Changing a minibinder against a Che-family response regulator

Target, a Thermodesulfobacteriota protein related to two-component response regulators, possibly a single domain: MKILIIDDTRLSRMMLMKRMPEKIRNTATIIQGENGQEAVDLYREHSPDILFLDLTMPVMDGFEALTLIMAHDPQAIVYIVTADVQAKSKEKVVASGATEMEAKPISAERLTEILASLPESA

Starting binder: NSEEEWKFREALADALYEIWLALRARVRKNPSPYSEILEKLLDELEQAIIELIIEIEEMKKQQ

Folding the sequences together gives this model.
């Protein structure tokens, strides 16, 4: 399983990984990036099974990155993880193809549900 | 015991992270003449929480 985590703060990335089920954290290939441009570049390079994408980032924000990723891979599984859970933002990300928008901090229980829902991959 | 010590610090790190998130979101949604100073304080808190997490992970490895 390849997991891509994109957030401009190291703390948020560390907390997300800390809250993953230990078995997944220890066996998954976890790829990290800090901005929307890295999100696009790393997605194209690694073809991850799931992307956790922050919205508010420097260089390129999460909305723009989501648009570019969905244009590249319409089947991308993208969970937006954000401190900004306004209904307007949710409508925009879902309309752009995001799987779901999650409020920060995402709980260990919710993260387990998300990772368990992934299709089996070859 | 050492298991109680790192579990307490882990709960503390979780609580501080939630506080940091809430404060950061509020500062960024409400631009003000104090925004630069508040962002600096948030950066310092972030670094402190990171150092706490690193310490916890080191304690876990020594068990």
């Amino acid at each position: 399983m390849k997991i891509l985590i994109i957030d401009d703060t190291r703390l948020s990335r560390m907390m997300l990984m800390k809250r993953m089920p230990e078995k997944i954290r220890n066996t998954a290939t976890i790829i990290q990036g800090e901005n929307g441009q890295e999100a696009v570049d790393l997605y194209r390079e690694h073809s991850p099974d799931i992307l956790f994408l922050d919205l508010t980032m420097p260089v390129m924000d999460g909305f723009e990155a989501l648009t570019l990723i969905m244009a590249h891979d319409p089947q991308a599984i993208v969970y937006i993880v954000t401190a900004d859970v306004q209904a307007k933002s949710k409508e925009k990300v879902v309309a752009s193809g995001a799987t779901e928008m999650e409020a920060k901090p995402i709980s260990a229980e919710r993260l387990t549900e998300i990772l368990a829902s992934l299709p089996e991959s070859a | 015991n050492s298991e109680e010590e790192w579990k307490f610090r882990e709960a503390l790190a979780d609580a501080l992270y939630e506080i940091w998130l809430a404060l950061r979101a509020r500062v960024r949604k409400n631009p003000s003449p104090y925004s630069e100073i508040l962002e600096k304080l948030l950066d310092e808190l972030e670094q402190a929480i990171i150092e706490l997490i690193i310490e916890i992970e080191e304690m876990k490895k020594q068990q």

The target's site combines helical residues R10, L11, S12, M14, M15, K18 and R19 with loop residues D8, T9, T56, A83, D84, Q86, K104 and P105. The binder meets it with two helices. All structures and binding changes here are computational predictions, not observations. Each variant is built on and compared with the incumbent, the best design so far.

R9K, L21V, A25H and R28Q: predicted binding improves over the starting design. All lie in helix 1. H25 reaches target A83 and D84, where alanine had no steady contact, and Q28 grazes target T56. V21 keeps target K104 but gives up P105, while position 9 stays off the interface. The added loop contact may help, though no change is isolated. This becomes the incumbent.

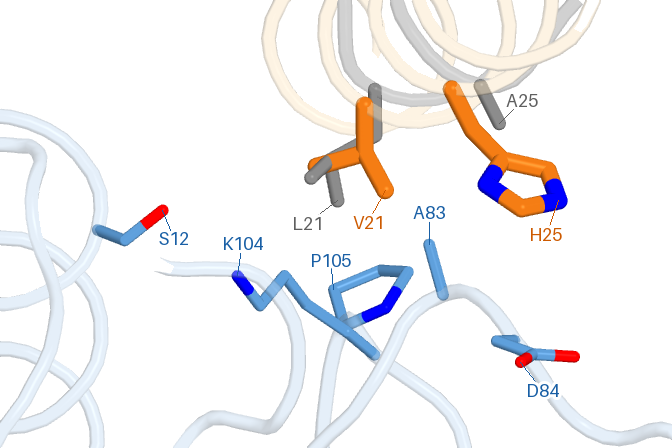
L21V and A25H near target A83, D84, K104 and P105, with old side chains gray, new ones orange and target residues blue. Dashes in these pictures mark polar contacts in a single prediction; the discussion ignores those that don't recur across predictions.

If E10W, Y17W and H25N are made, the binder is expected to bind far worse. In helix 1, Y17 lies against target L11, M15 and P105 and hydrogen-bonds to S12. Tryptophan keeps the packing but loses that bond. N25 lets go of target D84, and the salt bridges from binder positions 10 and 14 to target K18 disappear, although binder E57 forms one.

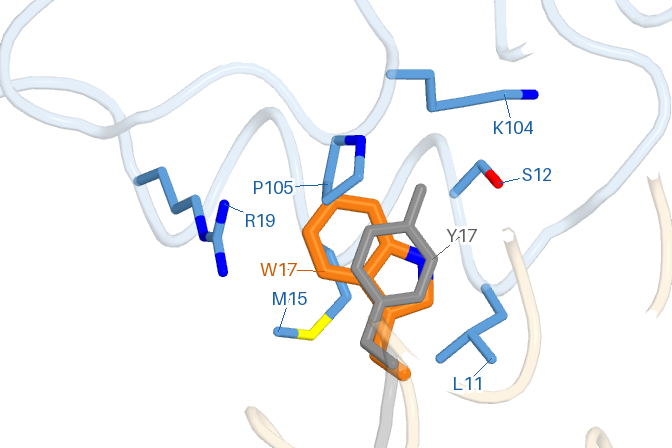
Y17W among target L11, S12, M15, R19 and P105.

Introduced together, Y17M, V21M and K29Y are a large predicted setback. The binder cannot be placed reliably, so its new contacts are unknown. Methionine lacks the ring and hydroxyl of Y17, plausibly a greater loss than K29's faint touch on target Q86.

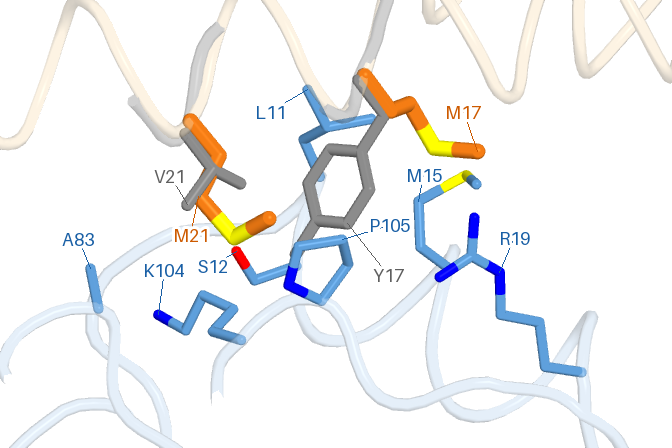
Y17M and V21M overlaid on the incumbent's pose, near target S12, M15 and K104.

With Y17F, I49M and I50T, the modelled binder holds the target much more loosely. F17 keeps tyrosine's neighbors but cannot hydrogen-bond to target S12. In helix 2, M49 still meets target L11, while the smaller, polar T50 keeps target M14 and loses R10 and L11. Either loss could matter.

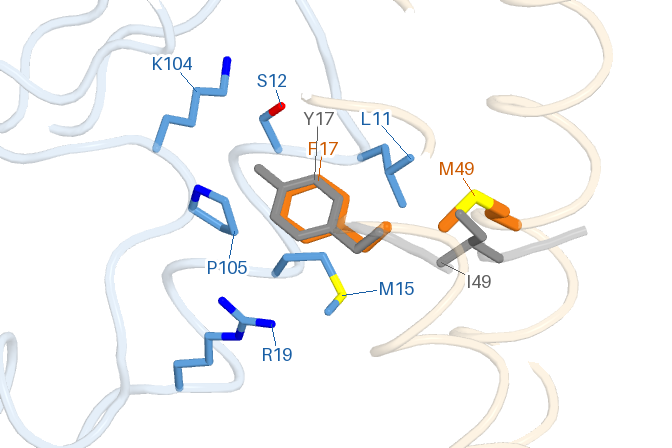
Y17F and I49M near target L11, S12 and M15.

Y17L, E46P and I53E: predicted binding deteriorates sharply, with no dependable placement. Besides removing the tyrosine, this puts proline into helix 2 and a charge where I53 met target M14 and M15. Each is a plausible liability.

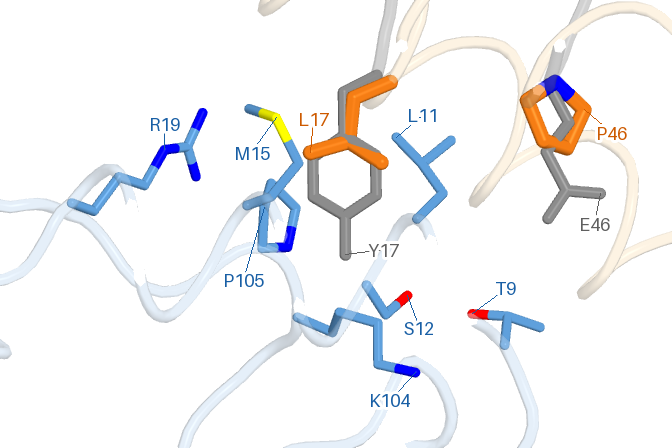
Y17L and E46P overlaid on the incumbent's pose, near target T9, L11 and S12.

If D14N, A15D, P33K and I53T are made, the binder should bind about equally well, by the prediction. N14 replaces salt bridges to target K18 and R19 with a hydrogen bond to R19. T53 keeps target M14 and trades M15 for K18. Binder positions 15 and 33 make no steady contact. The incumbent stays.

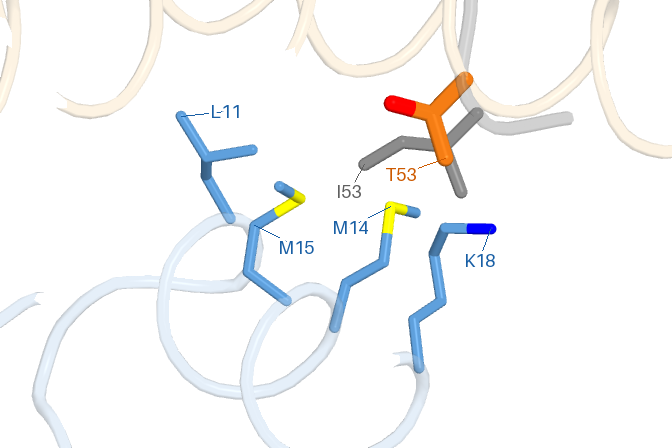
I53T beside target M14, M15 and K18.

Together, E10W, D14E and K29N are a neutral change for computed binding. W10 rests against target M15 and K18 without glutamate's salt bridge, E14 pairs only with target R19, and N29 leaves the interface. Binder E57 picks up target K18, perhaps compensating. This tolerance of W10 points toward Y17W or H25N as the earlier trouble. The incumbent is kept.

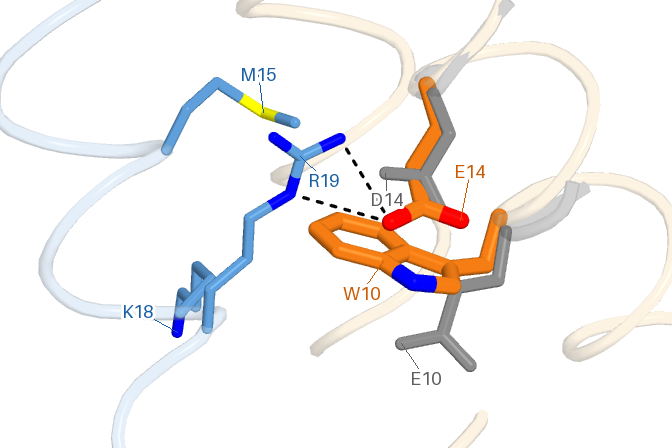
D14E and E10W facing target M15, K18 and R19.

Once Y17Q, W20Y, E46Y and I49T are in place, predicted binding is far looser, and no trustworthy complex emerges. All four original side chains touch target L11, so disrupting its largely nonpolar surroundings is a likely cause.

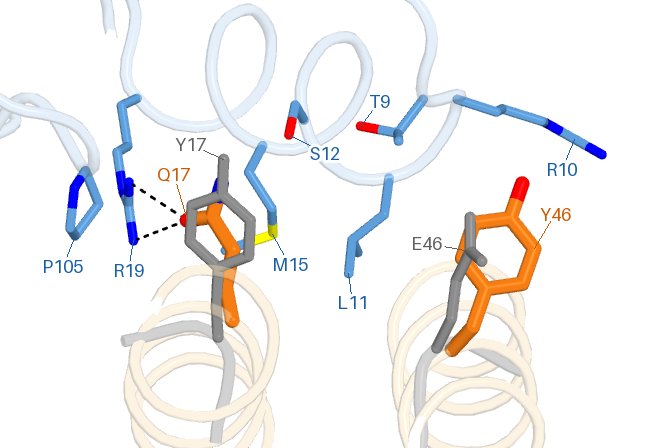
Y17Q and E46Y around target R10, L11 and S12.

N1S, W20F and I53V: predicted binding improves over the incumbent. F20 covers target T9 and L11 as tryptophan did, V53 retains target M14 without M15, and S1 makes no steady contact. Binder R24 now leans on target T9, and binder E46 hydrogen-bonds to the backbone of target R10 and L11. Smaller side chains may let the helices settle better. All three changes carry forward.

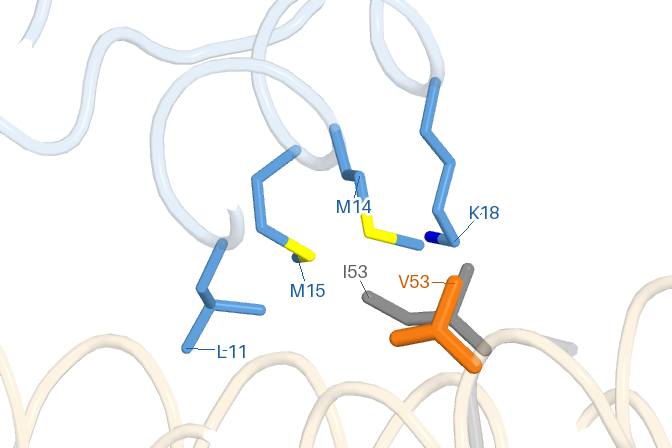
I53V near target L11, M14, M15 and K18.

If E10Y, Y17F, F20L and E57K are made, the binder is predicted to bind much worse. Its position becomes uncertain. The variant removes both acids near target K18, the hydroxyl serving target S12 and the ring over target T9 and L11, leaving several possible causes.

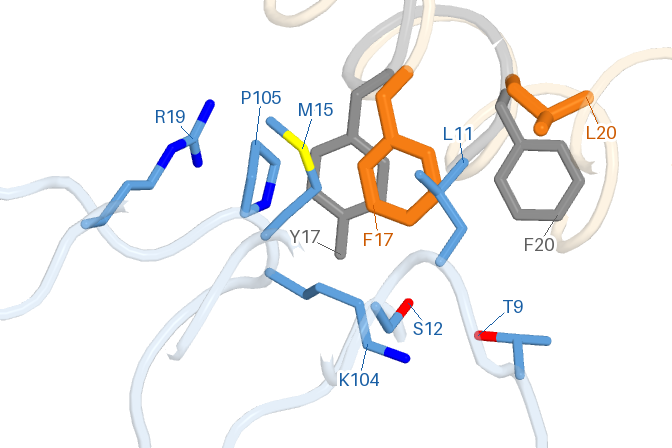
Y17F and F20L overlaid on the incumbent's pose, near target T9, L11 and S12.

In this binder, E10D, D14I and Y17V are a large setback for modelled binding. D10 preserves the salt bridge to target K18, but I14 cannot form one and only brushes target R19. V17 still meets target L11 and M15, yet appears too short for S12 and P105.

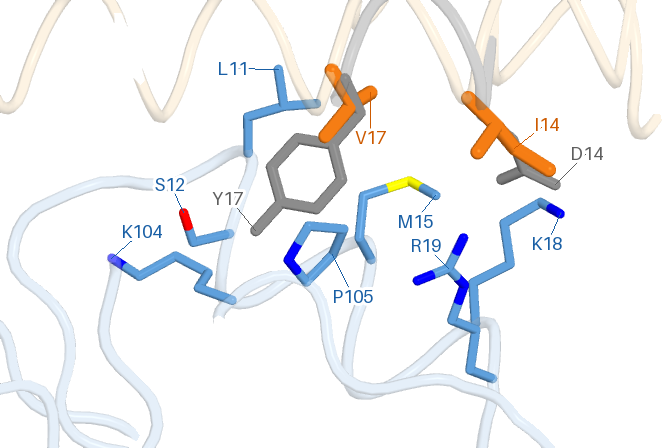
Y17V and D14I near target L11, M15, K18 and R19.

With Y17S, V21L and Q28H, the binder is expected to hold far more loosely. S17 has a hydroxyl but loses target S12 and P105, suggesting that tyrosine's reach matters too. L21 adds target M15 and P105 without rescuing the variant, and H28 loses target T56. Binder H25 also slips off target D84, and binder E46 loses its bond to the target R10 backbone.

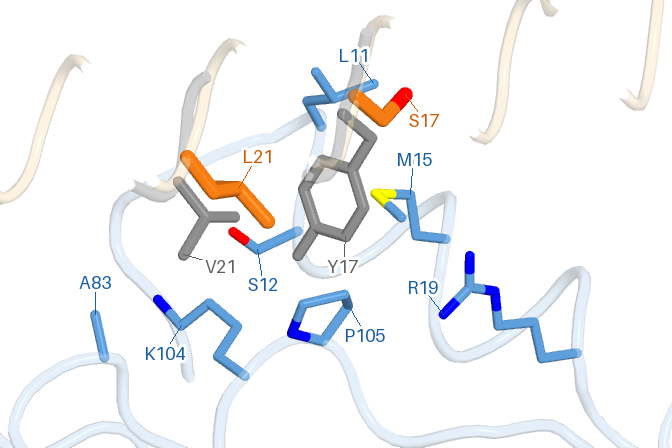
Y17S and V21L near target S12, M15, K104 and P105.

Y17L, H25F and I50V: computed binding falls far below the incumbent. L17 keeps target L11, M15 and P105 but not S12. F25 retains target A83 and D84, while V50 loses target R10. The missing S12 bond is again a suspect.

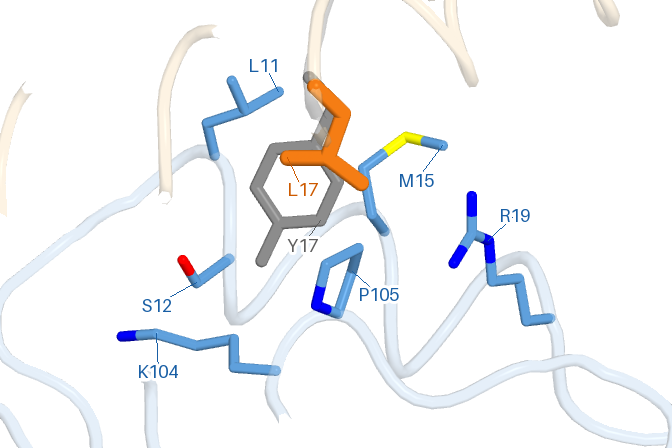
Y17L among target L11, S12, M15 and P105.

If E18A, E39F and E58R are made, the binder is predicted to bind better. A18 in helix 1 only skims target P105, which glutamate lay against, and positions 39 and 58 in helix 2 have no steady contact. Binder Q28 sits more firmly on target T56. These contacts do not clearly explain the gain. This is the new incumbent.

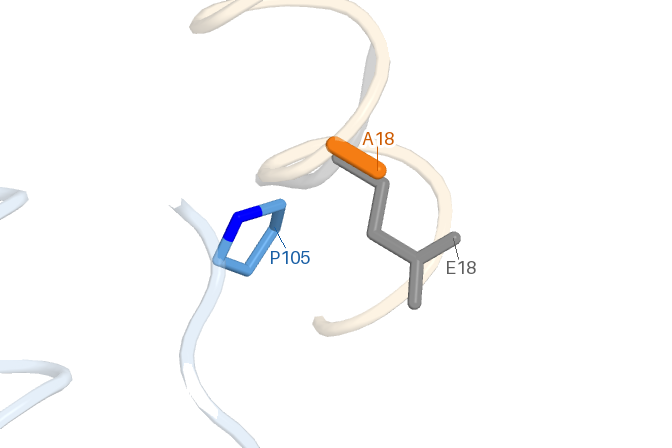
E18A beside target P105.

Introduced together, R26H, E44K and Q62A are neutral for predicted binding. None of these helical positions steadily touches the target before or after, and the incumbent stands.

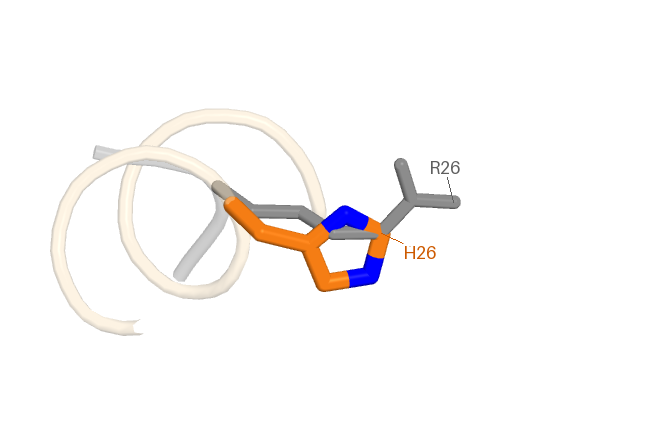
R26H, with no target residue close enough to draw.

Once E10K, A18M and I50V are made, modelled binding is looser. K10 loses the salt bridge to target K18 and may be repelled by its like charge. M18 restores contact with target P105, while V50 keeps target L11 and M14 but again drops R10.

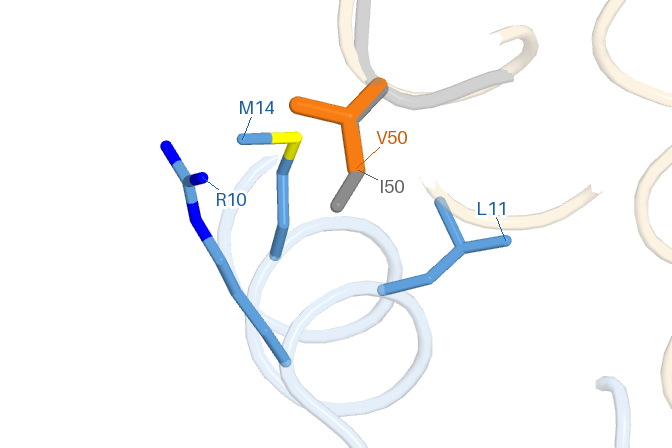
I50V facing target R10, L11 and M14.

F20K, I50L and K60L: predicted binding deteriorates greatly, and the binder finds no reliable seat. Lysine puts a charge where a ring covered target T9 and L11, a likely penalty, although leucine's different branching at position 50 could contribute. K60 had no steady contact.

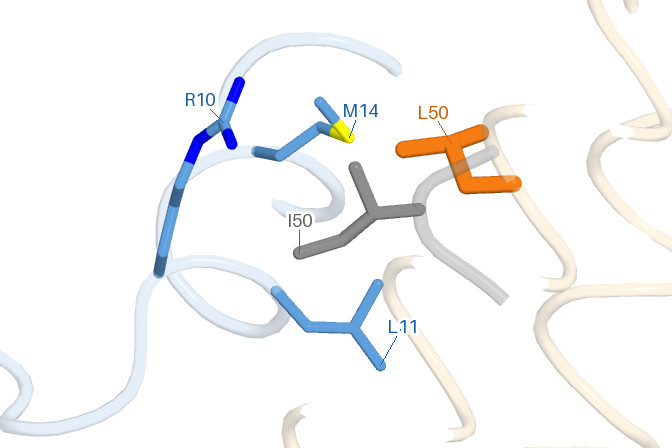
I50L overlaid on the incumbent's pose, near target R10, L11 and M14.

If A15D, K40A and E51N are made, predicted binding is about the same. All three helical positions remain without steady target contact, and the incumbent is retained.

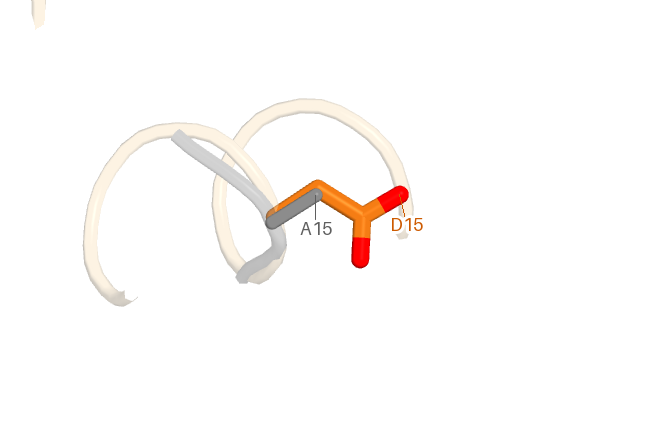
A15D, with no target residue near enough to show.

The best design carries N1S, R9K, E18A, W20F, L21V, A25H, R28Q, E39F, I53V and E58R. It is predicted to bind far better than the start, with a confidently modelled interface.

Final binder: SSEEEWKFKEALADALYAIFVALRHRVQKNPSPYSEILFKLLDELEQAIIELVIEIERMKKQQ

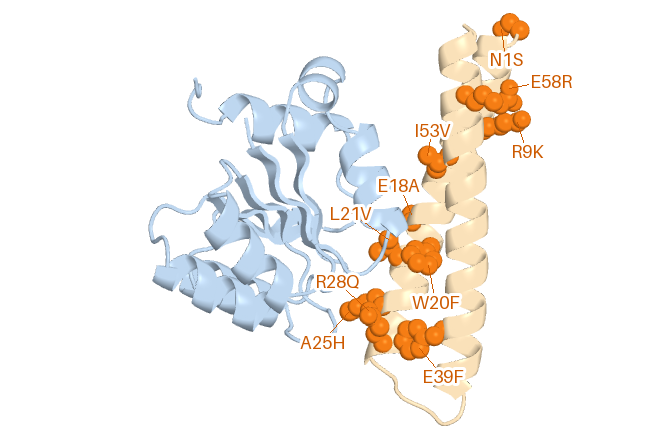
The final complex, target pale blue and binder pale orange, with side chains that differ from the start as orange spheres.

The predictions favor tyrosine at binder position 17, with its ring against target L11, M15 and P105 and a hydrogen bond to S12. Every variant replacing it fares far worse, though each also carries other changes. Around target L11 and M14, they favor nonpolar side chains: F20, I49, I50 and a compact V53, where threonine also seems tolerated. Binder E46 adds hydrogen bonds to the target R10 and L11 backbone.

At the edges, the favored design pairs binder E10 with target K18 and binder D14 with target R19, though neither acid appears indispensable. Along the target's loops, binder V21 meets K104, R24 meets T9 and forms a salt bridge with D8, H25 covers A83 and D84, and Q28 reaches T56.

The predictions argue against replacing Y17 and, less firmly because the changes come in groups, against lysine at binder positions 10 or 20, proline at 46, a charge at 53 and replacing I50.